Scientist: The target is the blue (type 1) copper domain-containing protein from Candidatus Nitrosocosmicus sp. SS.

Target sequence: MIVGPIQNANSQSADTIANHAVVDNRGITNKVSNNSSVIEGVTVRIVPGATLLTDTAYNPNPIKIMRGQTVLWLNEDSGFHTVTSGGVNDPNSGILFDSGLTGPTMLSSKGKTFSYQFNVPGEFPYYCILHPGMVGTVTVT

Starting minibinder: QPEFADEIILEIIENALLRVLKNKPRARQSVKSVFRYLKRKLGEKLRIYIAVEREGDKARVLISLYDENGESFEFLEVEVDAEELAKVLAEQ

In silico complex, binder last:
Amino acid sequence: MIVGPIQNANSQSADTIANHAVVDNRGITNKVSNNSSVIEGVTVRIVPGATLLTDTAYNPNPIKIMRGQTVLWLNEDSGFHTVTSGGVNDPNSGILFDSGLTGPTMLSSKGKTFSYQFNVPGEFPYYCILHPGMVGTVTVT
Amino acid sequence: QPEFADEIILEIIENALLRVLKNKPRARQSVKSVFRYLKRKLGEKLRIYIAVEREGDKARVLISLYDENGESFEFLEVEVDAEELAKVLAEQ
């Protein structure tokens, strides 16, 4: 009599989902990847007093990353901000990424986060809808 | 009971704010940026609520967005001269 392998039917139950900072824990199950490479994220801070700043409101600016990396924006200011692709007069404003003024990814207060994964090389300007003098750039190689 | 803004109300409020803020370039830039976003969002089933609250000689214009789930946040507050705003609104 040959005993077959015992299957572990509960391989994911112990792990909290390793989410981007903008992904909640509502029980959307992510599996622990056994053979995937770890892709390190990078953080851009929206600094205290950002509303009065321009190209230093997002720190670091520019942020330089490799394709496949994820940028996490952390709001460290008390005010409401956005991370919106393009520029204030750009007709394509927000089309690539937008933390928005509603929804779970809004940067409405200190401690809120927004993440975006960059898979295409290039220069990606962004700004704050509420404070369009606040500008930054993601450089992807 | 306040009604949600439509494109006509957005244009009226934007014009009024820009006229009252004629000497405030930073505030004008923010108003233009916000109202462009709001006009874009009208086509996406978002609801826009605008309130004007007067305190003494100042008025505050408050703008909120409501999504399909009824979640909202007040995201723009502009303080202006109340009599100036009332005059400009009456002209429209």

Colleague: All structures and binding effects here are computed, not measured, and may be mistaken.

Scientist: What does K58R/F73W/E74A do to the binder?

Colleague: Predicted binding is essentially unchanged, so the starting design remains the parent. Binder Phe73, on strand 3, lies against target Phe80, Met106 and Ser108, whereas Trp73 only grazes Met106 in a shifted pose. Ala74 settles against Phe80, and position 58 has no lasting contact either way. Binder Arg40 and Leu76 gain contacts while Phe75 loses some, so the changes may cancel.

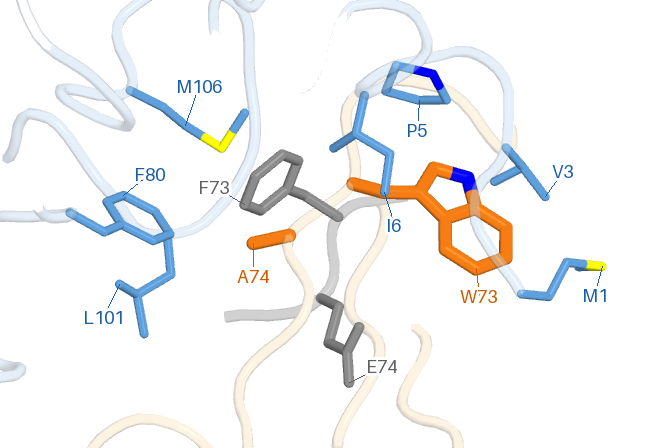
F73W/E74A near target Phe80, Leu101 and Met106, with old side chains gray, new ones orange and target residues blue. Only one of the repeated predictions is pictured each time, with dashes for its possible hydrogen bonds; the text goes by what most predictions agree on, which may be fewer bonds.

Scientist: And S30V/R36K/F73M?

Colleague: It scores far below the parent, with no reliable pose. On binder helix 2, Ser30 and Arg36 hydrogen-bond to the backbone of target Leu130 and Val88, respectively. Valine lacks serine's hydroxyl, lysine is shorter than arginine, and methionine removes the ring at 73. Any of these could be responsible.

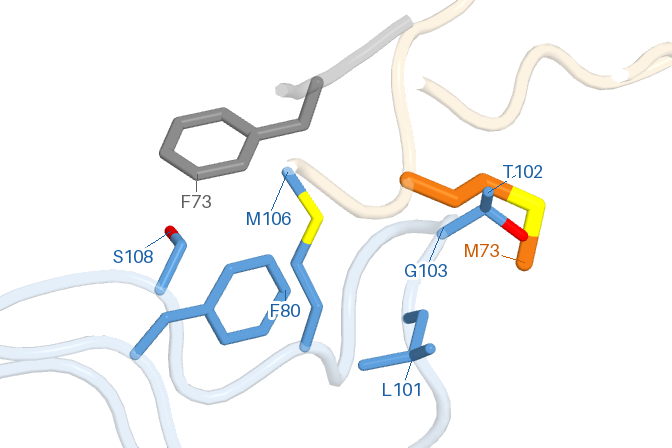
F73M near target Phe80, Met106 and Ser108.

Scientist: What about Q29L/R36N?

Colleague: This pair is predicted to strengthen binding, and it becomes the parent. Binder Gln29, on helix 2, rests on target Pro132, while Leu29 reaches Val88 as well. Asn36 gives up arginine's hydrogen bond and only brushes Val88, and binder Phe73 leaves target Phe80 as the pose shifts. Leucine plausibly suits this nonpolar patch, though the substitutions aren't separated.

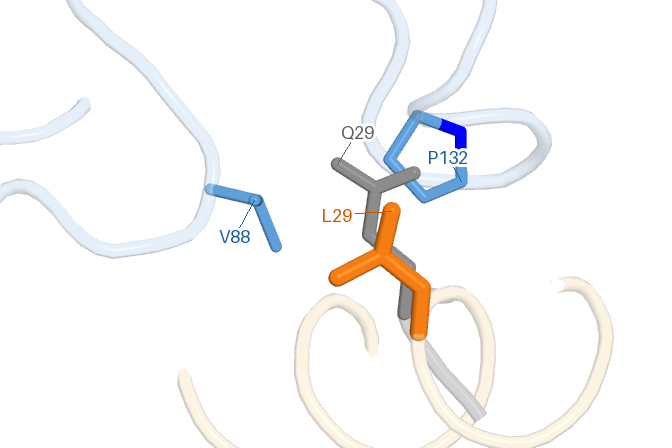
Q29L beside target Val88 and Pro132.

Scientist: How does S30P/L65M fare?

Colleague: Predicted binding is sharply reduced, and the binder has no dependable placement. Proline removes Ser30's hydroxyl, a likely partner for the target's Leu130 backbone, and can distort helix 2. On strand 2, flexible methionine replaces the leucine that meets target Thr102.

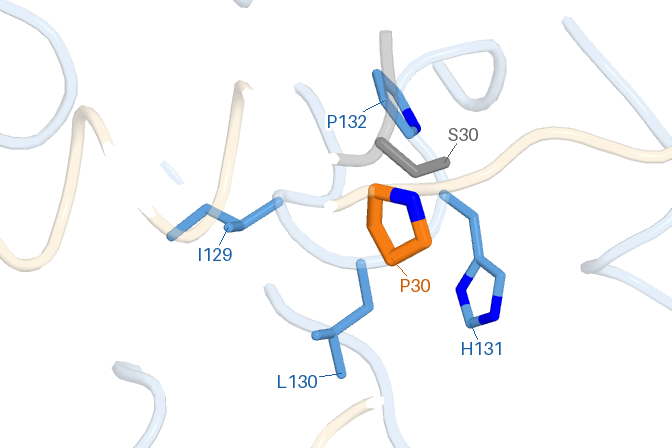
S30P near target Ile129, Leu130 and Pro132.

Scientist: What happens with I50V/E74A/L76D?

Colleague: It scores well below the parent, and its pose is uncertain. Binder Ile50 and Glu74 have no regular target partner, and Leu76 only skims target Leu130, so contacts explain little. Aspartate is a poor strand former and might unsettle strand 3.

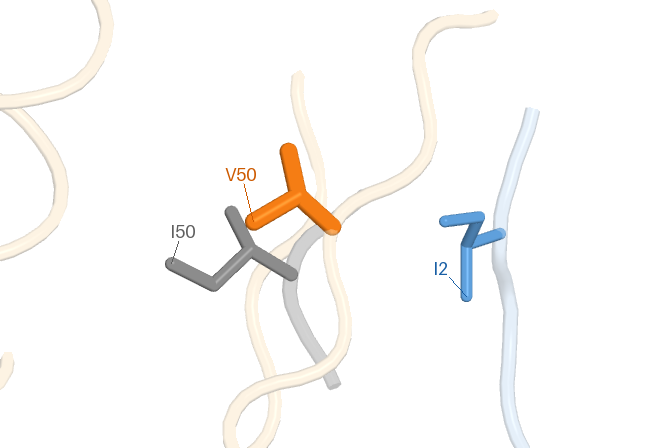
I50V with target Ile2.

Scientist: And S33L/A51I/E74Y?

Colleague: That variant is predicted to bind much more weakly, with no trustworthy pose. Of these binder residues, only Ser33 on helix 2 engages the target, hydrogen-bonding to the Ile129 backbone and nestling against Pro132. Leucine is larger and has no hydroxyl, which makes it a suspect, although the strand substitutions could also matter.

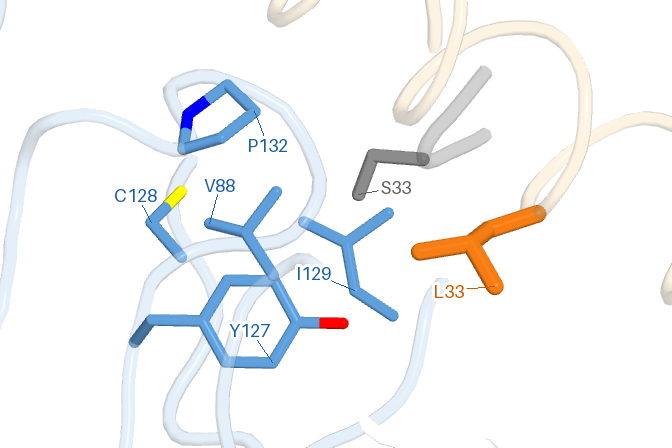
S33L near target Val88, Ile129 and Pro132.

Scientist: What does E53L/F73V give?

Colleague: Predicted binding is reduced. Binder position 53, on strand 1, has no stable contact in either form. The parent's Phe73 leans on target Thr102, while Val73 meets Met106 instead. The smaller side chain may cover this surface less well.

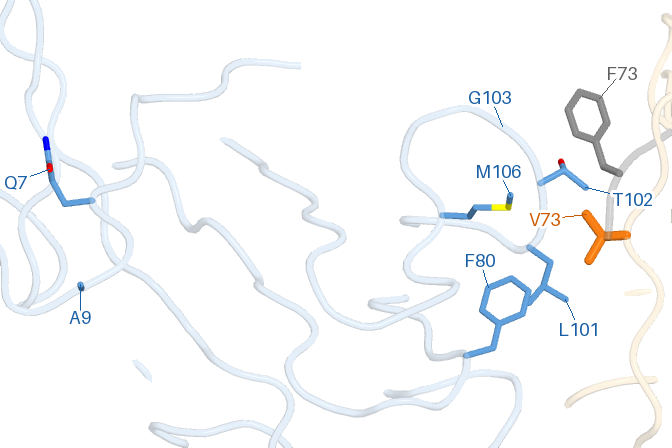
F73V near target Phe80, Thr102 and Met106.

Scientist: How about R40K/L65F?

Colleague: It scores below the parent. Binder Lys40, on helix 2, hydrogen-bonds to the backbone of target Ser93, which arginine only grazes, and Phe65 keeps leucine's contact with Thr102. Binder Arg26 also gains a hydrogen bond to the target's Leu53 backbone. These contacts don't account for the drop.

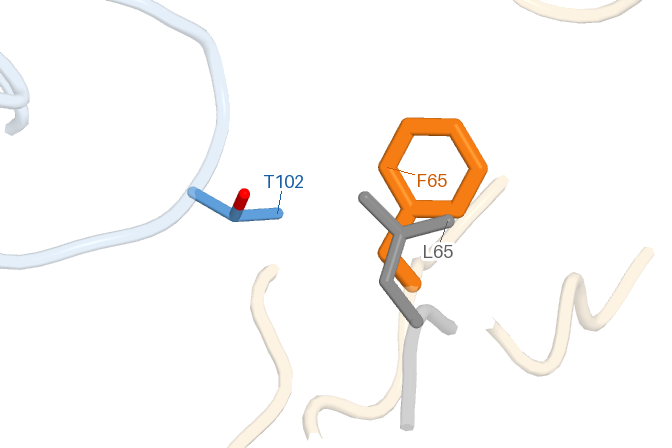
L65F beside target Thr102.

Scientist: What comes of N23D/E44D/F73W?

Colleague: Predicted binding is greatly improved, making this the new parent. The pose shifts, and binder Trp73 lies against target Phe80 and Ser108, where Phe73 meets Thr102. The binder's loop residues Asp44 and Leu46 take up Thr102 as Leu65 releases it, and Leu46 also reaches target Leu101. Binder Arg26 bonds to the target's Leu53 backbone, while position 23 stays out of contact.

Tryptophan's broad ring plausibly suits Phe80. But F73W also appears in the first step without a net gain, so any benefit may depend on the pose and accompanying residues.

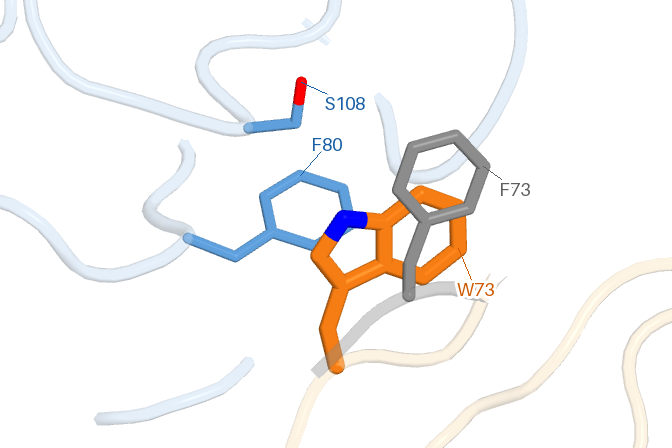
F73W beside target Phe80 and Ser108.

Scientist: And R26W/F75V?

Colleague: These are predicted to weaken binding substantially. Binder Arg26, on helix 2, hydrogen-bonds to the backbone of target Thr51 and Leu53 and lies along Leu52. Trp26 loses those bonds and touches Thr54 and Gly133. Binder Val75 keeps its backbone bond to target His131 but trades Leu130 for Phe80. In the shifted pose, binder Leu46 and Leu65 both leave target Leu101, so the cost may be spread across the interface.

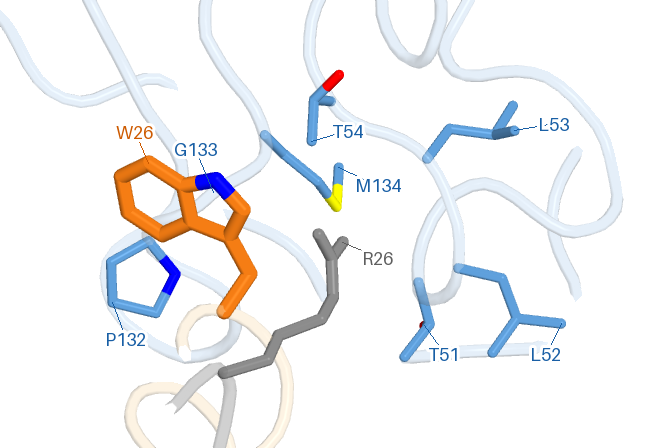
R26W near target Thr51, Leu53, Thr54 and Gly133.

Scientist: What about R40Q/D44S/W73I?

Colleague: This step scores far below the parent and yields no convincing pose. Isoleucine removes the aromatic ring facing target Phe80 and Ser108, and serine shortens and neutralizes the loop residue at target Thr102. Either seems a likelier cause than replacing binder Arg40, which hardly reaches target Ser93.

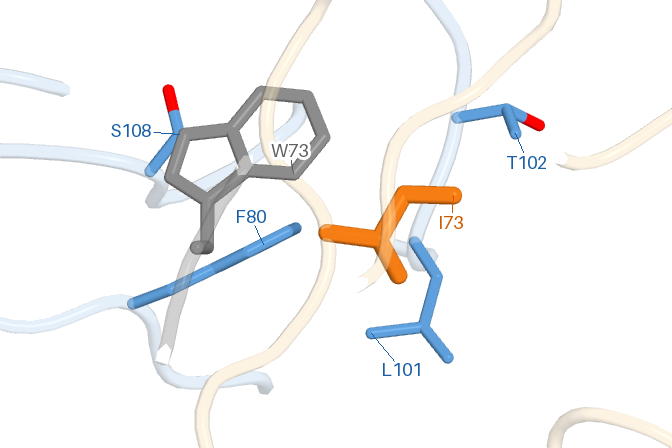
W73I near target Phe80 and Ser108.

Scientist: How does S30T/S33N/D44G do?

Colleague: Predicted binding is heavily reduced, and the placement is unreliable. Threonine and asparagine can both hydrogen-bond, but they may be too bulky where the binder's serines approach the backbone of target Leu130 and Ile129. Glycine also removes the Asp44 side chain beside target Thr102.

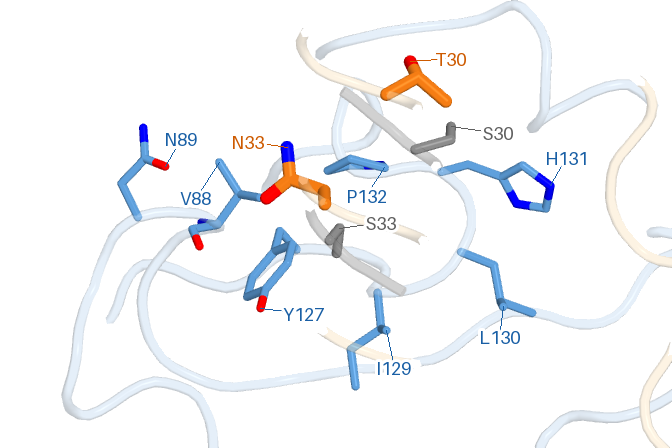
S30T/S33N near target Ile129, Leu130 and Pro132.

Scientist: And L29Q/S33N/Y66L?

Colleague: The variant is predicted to bind far more weakly, with no credible pose. Gln29 returns a polar group to target Val88 and Pro132, while Asn33 may crowd the neighboring Ile129 backbone. Binder Tyr66, on strand 2, has no lasting target contact, though replacing it could affect the fold.

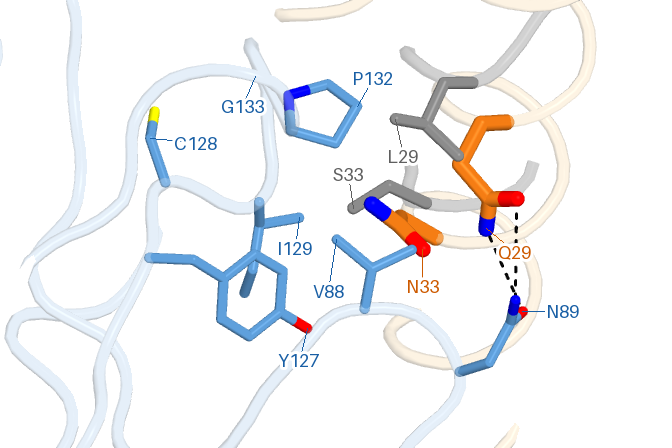
L29Q/S33N near target Val88, Ile129 and Pro132.

Scientist: What does L29N/F75Y do?

Colleague: It scores a long way below the parent. The binder adopts a different pose, in which Asn29 loses target Val88 and scarcely reaches Pro132. Binder Tyr75 sits against target His20, giving up Leu130 and the backbone bond to His131. Both substitutions add polarity at nonpolar contacts, which may explain the move.

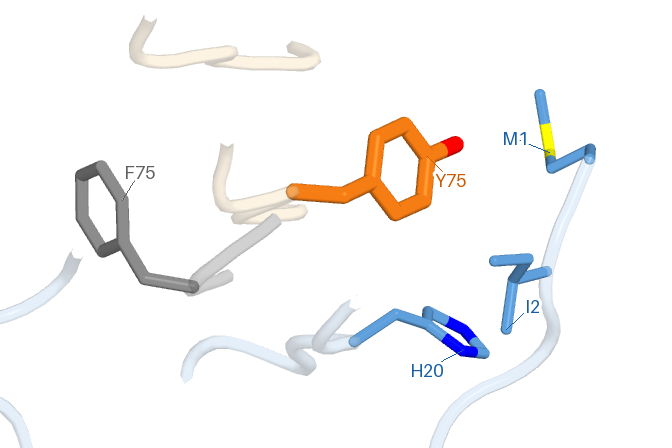
F75Y near target Met1, Ile2 and His20.

Scientist: How about S33N/D44G/W73F?

Colleague: Predicted binding is much reduced, and no pose is dependable. The binder gets a smaller ring at target Phe80, no side chain at 44 to meet Thr102, and a bulkier residue by Ile129. Every variant with Asn33 falls steeply, but each carries other substitutions too.

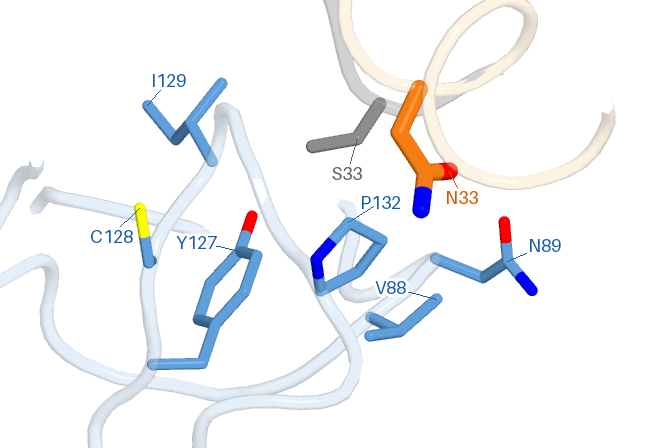
S33N near target Val88, Ile129 and Pro132.

Scientist: And L46I/F75V?

Colleague: The pair is predicted to weaken binding severely, leaving the pose unresolved. Isoleucine branches closer to the backbone than binder Leu46 and may fit target Leu101 and Thr102 poorly. Valine probably cannot cover target Leu130 as Phe75 does, consistent with the earlier Val75 variant.

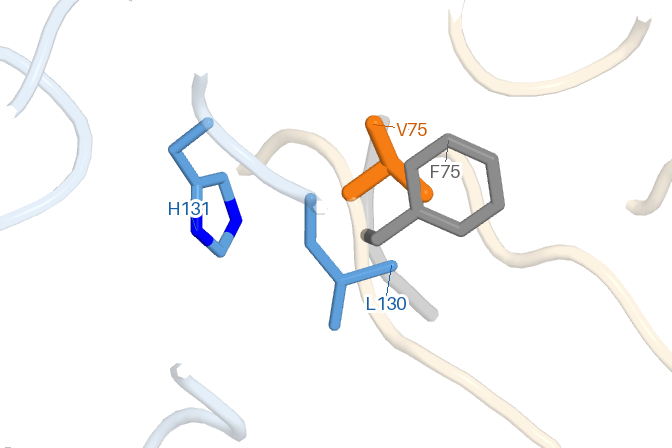
F75V near target Leu130 and His131.

Scientist: What happens with R40Y/D44H?

Colleague: It scores far below the parent, without a reliable placement. Tyrosine replaces the flexible binder Arg40 near target Ser93, and histidine replaces the small, acidic Asp44 at Thr102. The rings may be hard to accommodate, but the parent's contacts can't settle the cause.

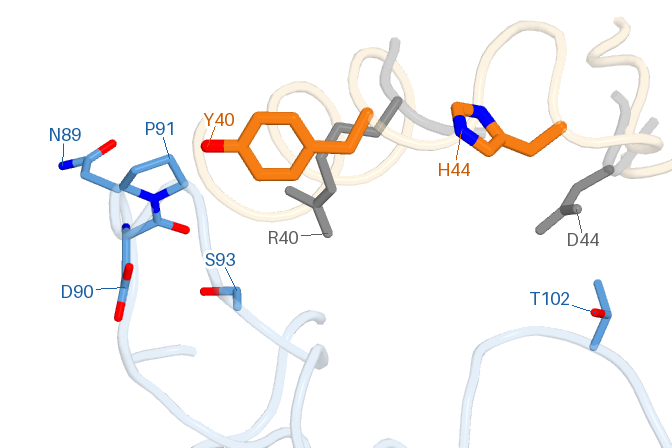
R40Y/D44H near target Pro91, Ser93 and Thr102.

Scientist: Which design comes out best overall?

Colleague: The one carrying Q29L/R36N and N23D/E44D/F73W. It scores far above the start, and its interface is predicted with confidence.

Final sequence: QPEFADEIILEIIENALLRVLKDKPRARLSVKSVFNYLKRKLGDKLRIYIAVEREGDKARVLISLYDENGESWEFLEVEVDAEELAKVLAEQ

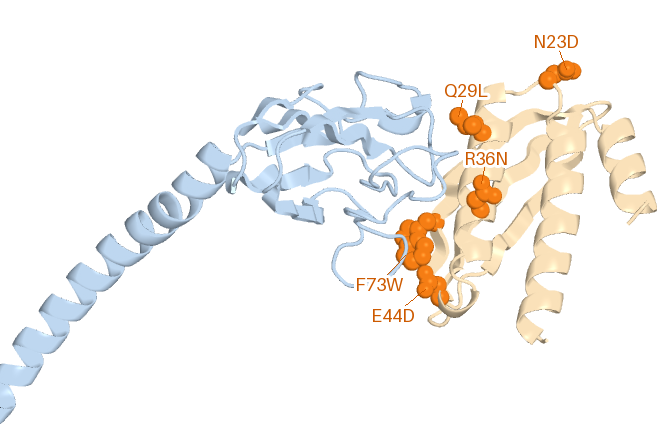
The final complex, with the target pale blue, the binder pale orange and side chains that differ from the start as orange spheres.

Scientist: So what does this target want from a binder?

Colleague: The predictions favor a helix that hydrogen-bonds to the backbone of the target's loops. Small binder serines at 30 and 33 meet Leu130 and Ile129, and the long Arg26 reaches Thr51 and Leu53. Nonpolar packing surrounds those bonds, with binder Leu29 on target Val88 and Pro132, Val34 on Leu130, and Tyr37 on Leu101 and Ile129.

Beside the helix, they favor binder Trp73 against target Phe80 and Ser108, and Phe75 against Leu130, with its backbone bonded to His131. Binder leucines at 46 and 65 cover target Leu101, and the short Asp44 meets Thr102.

They argue against replacing either serine with something bulkier, adding polarity at 29 or 75, shrinking the rings at 73 and 75, or exchanging Arg26 or Asp44. Since every step combines substitutions, these preferences are inferences rather than isolated effects.